# Substitutions in a minibinder against a DUF1659 protein

How can one small protein satisfy a site that combines greasy side chains, scattered charges and a strand whose backbone needs hydrogen-bond partners? That is the problem posed by this target, a DUF1659 domain-containing protein from Lacticaseibacillus, or possibly one domain of it. All structures and outcomes here are computed, and none has been measured in an assay.

Target sequence: MSRNITSQTIVYTLTDPENEAFKQVRRMNNVDPDAKDEELLAIGQAFAKLYPNAALTSTVLQQQAAIVA

Starting binder, 93 residues: GKSTTKYLIVDVEKDKKGNVTTTFRLVEKDKKGNVISDKAEPYTKKNVKKVVSLLFGVDESSATAEILVVLVKLLANLPGPPPNTLTIDLTDQ

Predicted starting complex, target first:
Amino acid sequence: MSRNITSQTIVYTLTDPENEAFKQVRRMNNVDPDAKDEELLAIGQAFAKLYPNAALTSTVLQQQAAIVA
Amino acid sequence: GKSTTKYLIVDVEKDKKGNVTTTFRLVEKDKKGNVISDKAEPYTKKNVKKVVSLLFGVDESSATAEILVVLVKLLANLPGPPPNTLTIDLTDQ
Repeated sequence: MSRNITSQTIVYTLTDPENEAFKQVRRMNNVDPDAKDEELLAIGQAFAKLYPNAALTSTVLQQQAAIVA
Repeated sequence: GKSTTKYLIVDVEKDKKGNVTTTFRLVEKDKKGNVISDKAEPYTKKNVKKVVSLLFGVDESSATAEILVVLVKLLANLPGPPPNTLTIDLTDQ
């Protein structure tokens, strides 16, 4: 028996420590299971760099898998 | 606004010579799921800050090419046949 990942989504949360009203949530769908953690974090950090004072405060991996015999 | 959804679709294709073609599509849909806007932006190095600003709705002064570079790099390095496609939800909130 094994688990086959059938879908993978990454959810990034960006916040601004100087502006509590700022929050951006970016959901990235259809992420290949072979993507490396460092590559996924680099994308999250690049999202944060789009906003002057934003920080990447959460990176969540959501996976759906089939159990196959 | 809140009544529409916005998605960035990143599509990377490789030809037999290894040349990479990347397309960024900005798609907006209404509450019923109908496409109300669908604009393609080819990846170019010219006016990158303006393109990033348009795609992500950010000020040009803070726009960097890095986000486009890392997205293309992720898709270009994955195994499997082209095209490789990634969808990012850019809906406000």

Initially, the binder's fourth strand pairs with target R27 and N29, while its second helix lies against target I43, A46, F47 and L50. Each round makes substitutions in the incumbent, the best binder so far, and is judged against it.

## Round 1: V58W, T85Q, L90E

What follows from changing a strand residue and two loop residues together?

Result: A large predicted loss, so the starting design stays. Binder V58 rested against target L50 and Y51, T85 made a backbone hydrogen bond to target N30, and L90 engaged target R26. The variant cannot be placed reliably, and no single substitution can be blamed.

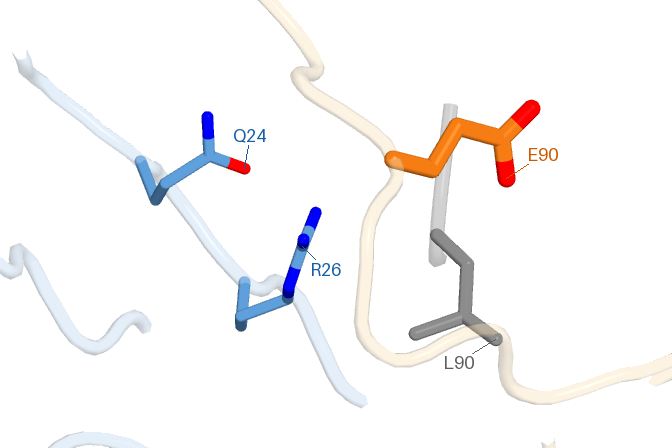
L90E near target Q24 and R26, with the old side chain gray, the new one orange and target residues blue, as in all close-ups. Throughout, dashed lines are the polar contacts of just the one model drawn; a bond that most other predictions lack is treated as absent in the text.

## Round 2: E66F, L71G, T87S

How does the binder respond to one larger side chain and two smaller ones?

Result: Binding is predicted to weaken, and the trio is dropped. Phenylalanine cannot keep binder E66's salt bridge with target K49, and glycine removes the side chain that met target I43. Serine could in principle retain T87's backbone bond to target N29, but the variant's position is too uncertain to tell.

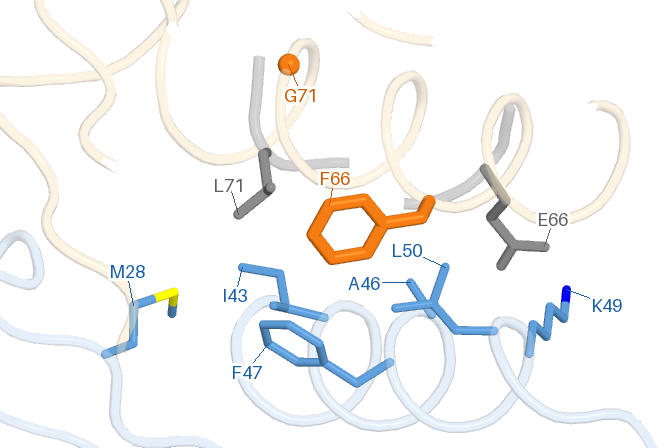
E66F and L71G with target M28, I43, A46, F47, K49 and L50.

## Round 3: E66F

What does this phenylalanine do alone?

Result: It is predicted to be deleterious and is not kept. Binder E66 lay against target A46 and paired with K49, whereas the variant has no dependable placement. Losing that charge pair may be the cause, and the previous round's loss need not involve its other substitutions.

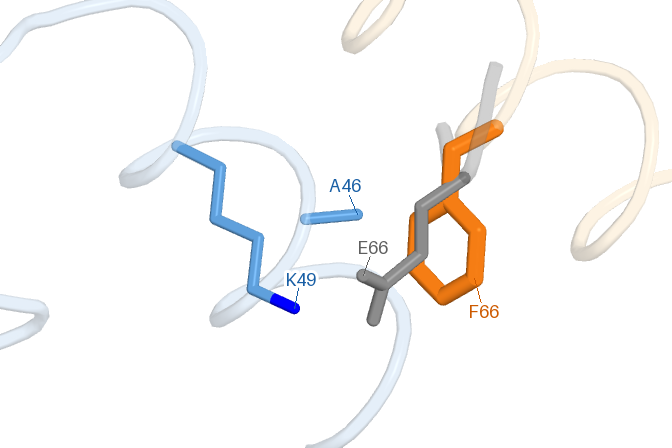
E66F with target A46 and K49.

## Round 4: V51T, T64D, V70E

What happens when three helical positions become more polar?

Result: The modelled interface improves greatly, and this variant becomes the incumbent. Binder V70 touched target I43; in a shifted pose, E70 forms a salt bridge with target K49. Binder T51, like the valine before it, has no lasting contact, and position 64 still only grazes target L50.

Binder I67 gains contact with target K49, L68 with L50, and L71 with A46. Meanwhile binder F56 leaves target F47 and L50, and binder E66 leaves A46. The reseated helix may explain the gain, but the credit belongs to the three substitutions jointly.

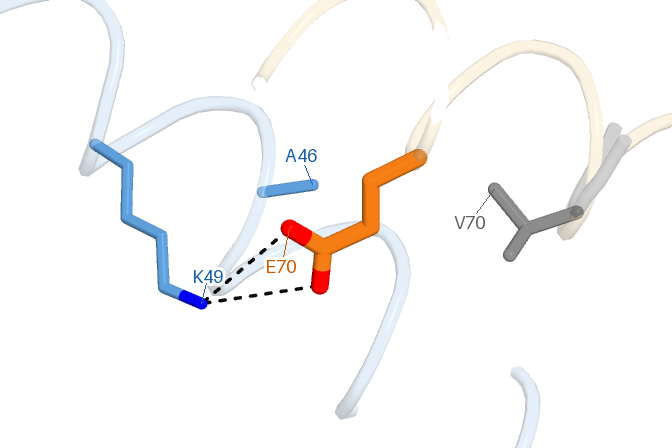
V70E with target A46 and K49, the earlier binder overlaid on the variant's pose.

## Round 5: L71K

How does lysine compare with leucine in the contact helix?

Result: It is predicted to destabilize the complex severely, so leucine stays. Binder L71 sat against target A46 and F47; the lysine lies against A42 and I43 instead. Other contacts rearrange, with binder I67 losing target K49 and L50. A charged tip probably suits this nonpolar patch poorly.

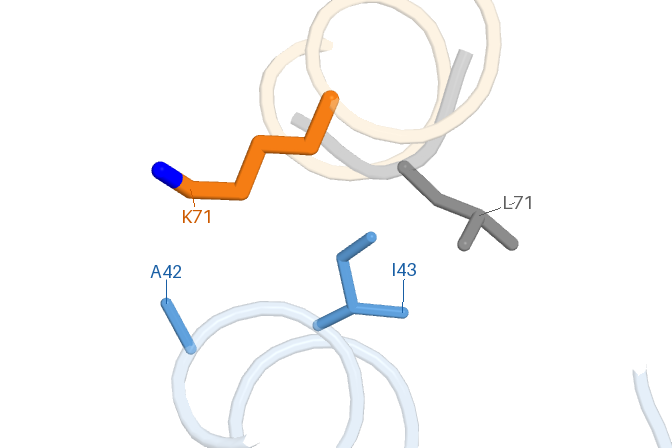
L71K with target A42 and I43, the earlier binder overlaid on the variant's pose.

## Round 6: D89Y, D92E, Q93E

What comes of exchanging side chains near the binder's C-terminus?

Result: The set is predicted to be neutral, and the incumbent stands. Binder Y89 keeps the backbone bond to target R27 and adds side-chain contact. E92 loses the aspartate's salt bridge to target R26 and hydrogen bond to Y51, while E93 lets go of target Q24 and V25. Gains may offset losses, or these tail contacts may matter little.

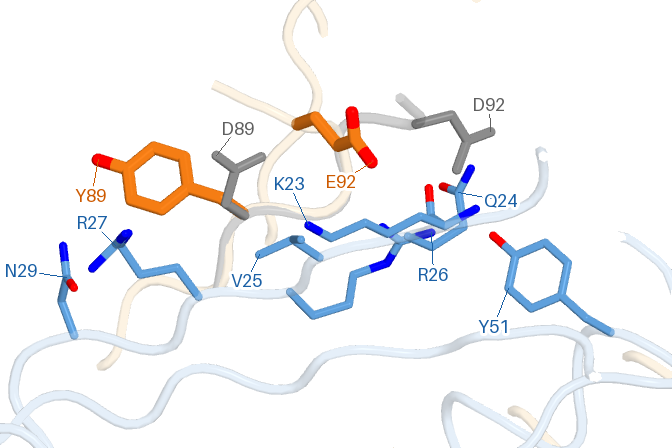
D89Y and D92E with target K23, Q24, V25, R26, R27, N29 and Y51.

## Round 7: D64V

What does valine do at the edge of the interface?

Result: Binding is predicted to weaken sharply, and aspartate is retained. Both residues merely brush target L50, so direct contact does not explain the loss. Binder L71 loses target A46 and F47, and I67 loses target K49. Valine, a poor helix former with no polar group, may disturb how the helix sits.

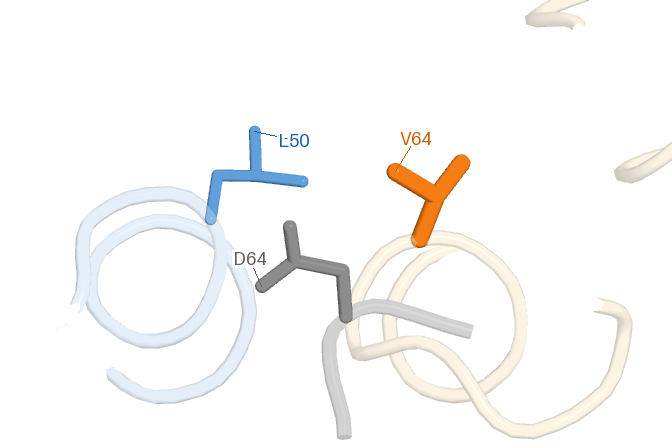
D64V with target L50, the earlier binder overlaid on the variant's pose.

## Round 8: I88V, L90S, T91V

How do substitutions in the pairing strand and its adjoining loop fare?

Result: The modelled interface deteriorates badly, leaving the incumbent in place. Binder V88 still reaches target M28 and F47, but S90 trades leucine's contact with F47 for a hydrogen bond to target R26. The backbone bonds from binder 91 to R26 and from T85 to target N30 disappear. Thinner cover over F47 is a plausible cause, though it is not isolated.

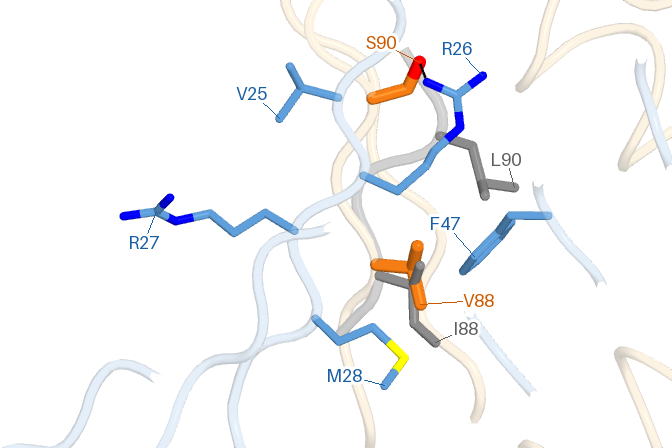
I88V and L90S with target V25, R26, R27, M28 and F47.

## Round 9: I88Y

What if an aromatic ring replaces this isoleucine?

Result: The predicted loss is large, and isoleucine remains. Binder I88 touched both target M28 and F47, but tyrosine keeps only M28. Binder L86 also loses target V31. The space between the target's strand and helix seems to fit a compact aliphatic group better than a long, polar-tipped ring.

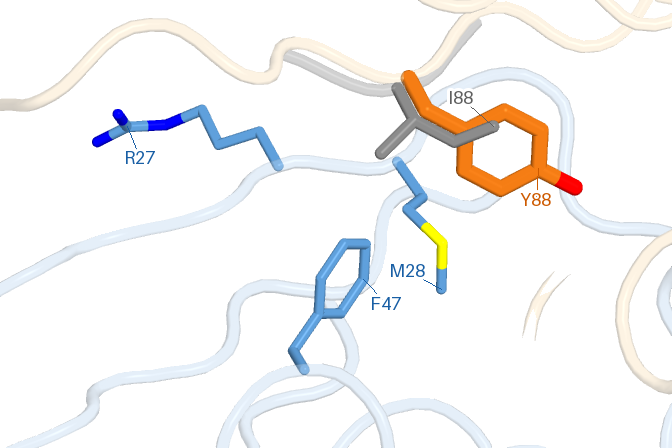
I88Y with target R27, M28 and F47.

## Round 10: G80H

What is the effect of giving a loop glycine a side chain?

Result: It is predicted to strengthen binding, and the variant becomes the incumbent. Binder G80 skimmed target D32, and histidine makes no persistent contact. However, binder L78 gains target E39 and P81 gains D32, while Q93 loses target V25. The benefit may be indirect, with a less flexible loop presenting its neighbours better.

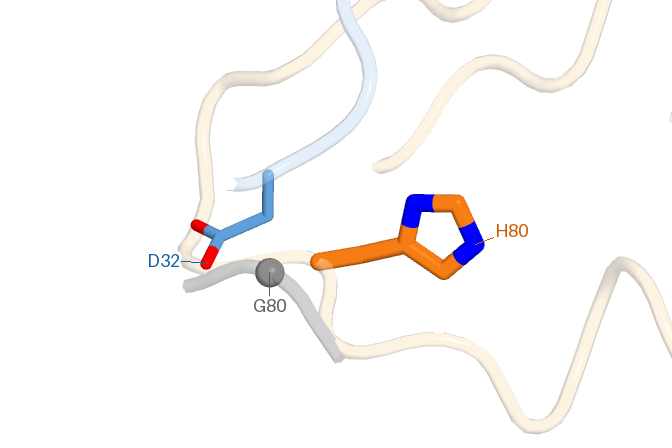
G80H with target D32.

## Round 11: L78R, L86F, D89I

What follows from changing charge and bulk across the loop and strand?

Result: The combination is predicted to be strongly deleterious and is discarded. Binder L78 touched target E39 and I43, L86 lay on target M28 and V31, and D89 paired with the backbone of target R27. Arginine might seem a match for E39, but no trustworthy pose emerges, and the three effects cannot be separated.

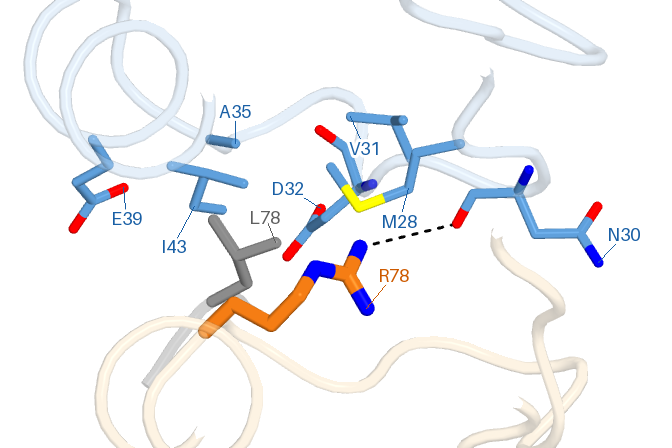
L78R with target M28, N30, V31, D32, A35, E39 and I43.

## Round 12: L75D

How does an acid fare near the end of the contact helix?

Result: The complex is predicted to be heavily destabilized, so leucine stays. Binder L75 nestled against target I43, whereas the variant has no reliable pose. Aspartate probably removes useful hydrophobic contact and is costly to shield from water.

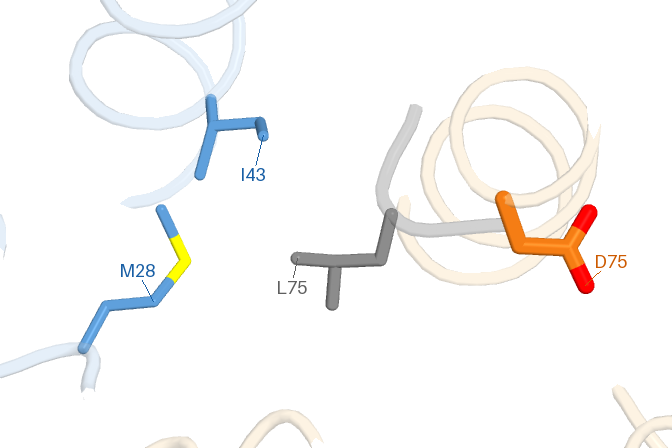
L75D with target M28 and I43, the variant overlaid on the earlier design's pose.

## Round 13: E70Q

What happens when this glutamate becomes an amide?

Result: Predicted binding is essentially unchanged, and E70 is kept. The salt bridge to target K49 gives way to a faint touch. That bridge therefore seems dispensable here, and is unlikely to account alone for the gain in round 4.

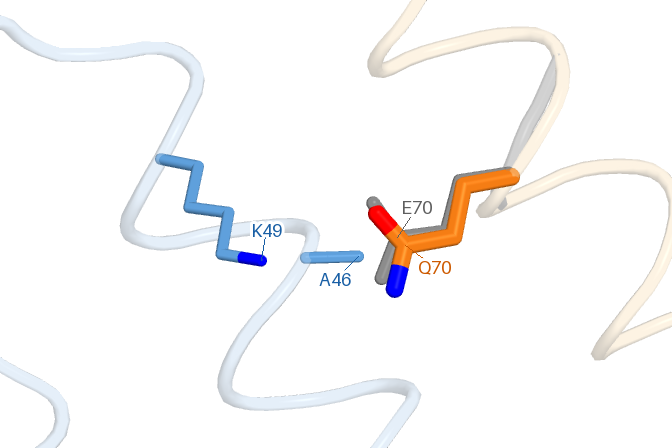
E70Q with target A46 and K49.

## Round 14: D92E

What difference does a longer acid make by itself?

Result: The substitution is predicted to be neutral and is not adopted. Binder E92 preserves the salt bridge to target R26 and the hydrogen bond to Y51, and also leans against Y51. Either acid can reach, so the loss of these bonds in round 6 probably involved the accompanying substitutions.

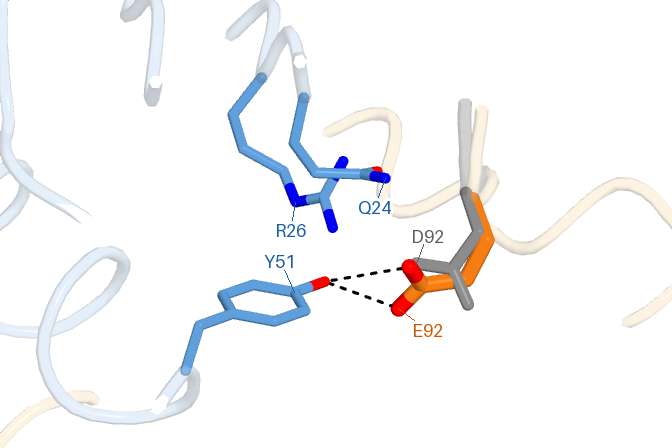
D92E with target Q24, R26 and Y51.

## Round 15: L75R

How does a long, positive side chain fare at position 75?

Result: The modelled interface deteriorates greatly, and the incumbent holds. Arginine abandons leucine's contact with target I43 and finds no stable partner. The pose shifts: binder F56 returns to target F47 and L50, while binder I67 and E70 lose K49 and L68 loses L50. With both charges disfavored, position 75 appears to need a hydrophobic residue.

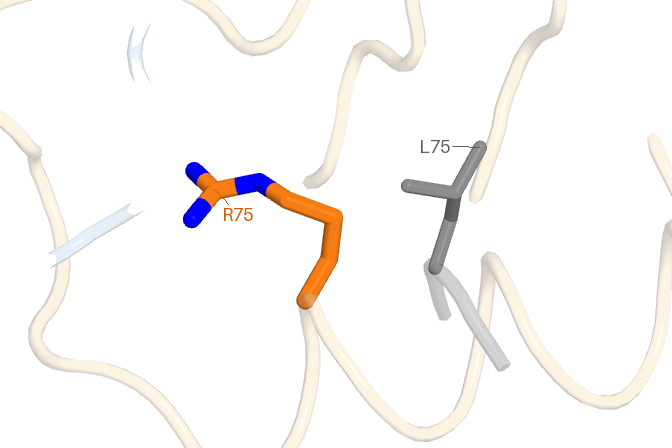
L75R, with the earlier binder overlaid on the variant's pose and no target residue near enough to draw.

## Round 16: V12R

What does a substitution in the binder's first strand do?

Result: Binding is predicted to weaken, so valine stays. Neither side chain makes sustained contact with the target, and the contacts offer no explanation. An effect on the binder's own fold is possible.

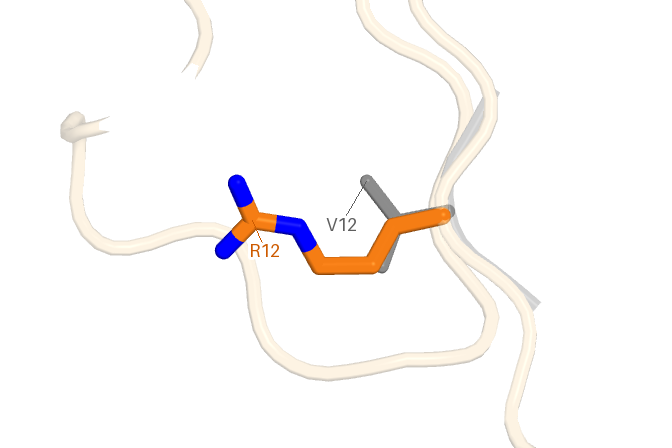
V12R, with no target residue near enough to draw.

## Round 17: D64T

What happens when position 64 returns to threonine?

Result: There is no appreciable predicted gain or loss, and D64 stays. Both residues only graze target L50, and the charge appears unnecessary. Threonine is branched like valine, so branching alone cannot explain round 7. A polar group, which can cap a helix or face water, may be what counts.

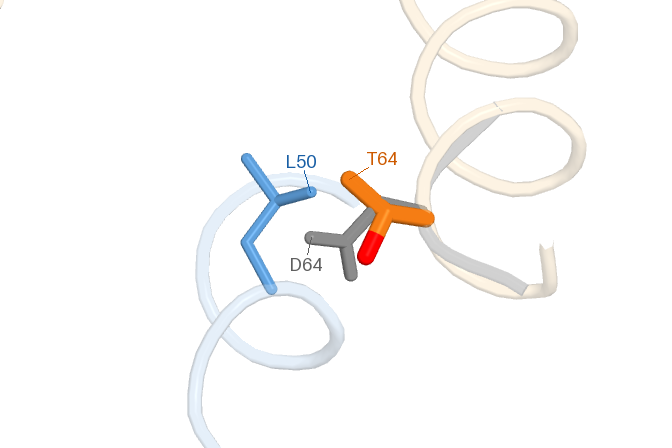
D64T with target L50.

## Round 18: I67S, P79D, D89E

How do two polar replacements and a lengthened acid fare together?

Result: A predicted loss leaves the incumbent unchanged. Binder S67 scarcely reaches target K49 and L50, where isoleucine fitted closely. D79 loosens proline's contact with target D32, D34 and A35 and brings an acid near other acids. E89 keeps the backbone bond to target R27. Lost packing and charge repulsion are both plausible, but neither is isolated.

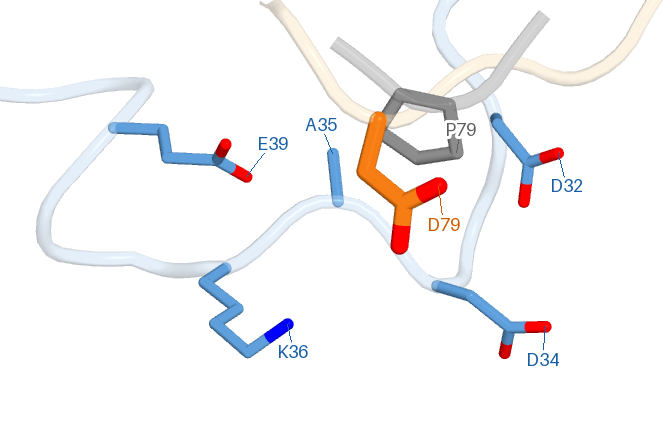
P79D with target D32, D34, A35, K36 and E39.

## What this target wants

The best design carries V51T, T64D, V70E and G80H. It is predicted to bind far more strongly than the start, with a confidently modelled interface.

Final binder: GKSTTKYLIVDVEKDKKGNVTTTFRLVEKDKKGNVISDKAEPYTKKNVKKTVSLLFGVDESSADAEILVELVKLLANLPHPPPNTLTIDLTDQ

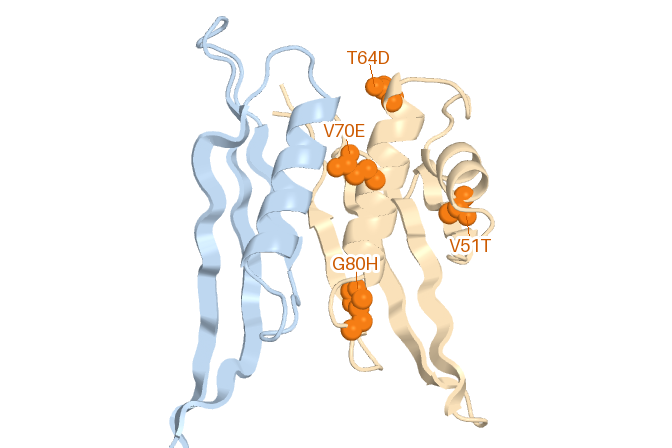
The final complex, with the target pale blue, the binder pale orange and side chains that differ from the start as orange spheres.

The predictions favor a hydrophobic helix face, with binder I67, L68, L71, L74 and L75 covering target A42, I43, A46, F47 and L50. Beside it, the binder's strand pairs through T87 and D89 with the backbone of target N29 and R27. Binder L86, I88 and L90 supply aliphatic cover for target M28, V31 and F47. The clearest preferences are for leucine over charged residues at 71 and 75, and isoleucine over tyrosine at 88.

At the rim, the predictions allow more choice: aspartate or threonine at binder 64, glutamate or glutamine at 70, and either acid at 92. They favor histidine over glycine at 80, where neighbouring L78, P79 and P81 meet the acidic stretch from target D32 to E39. They disfavor valine at 64, arginine at 12 and, in the starting design, phenylalanine at 66. Above all, they favor keeping charge out of the hydrophobic centre.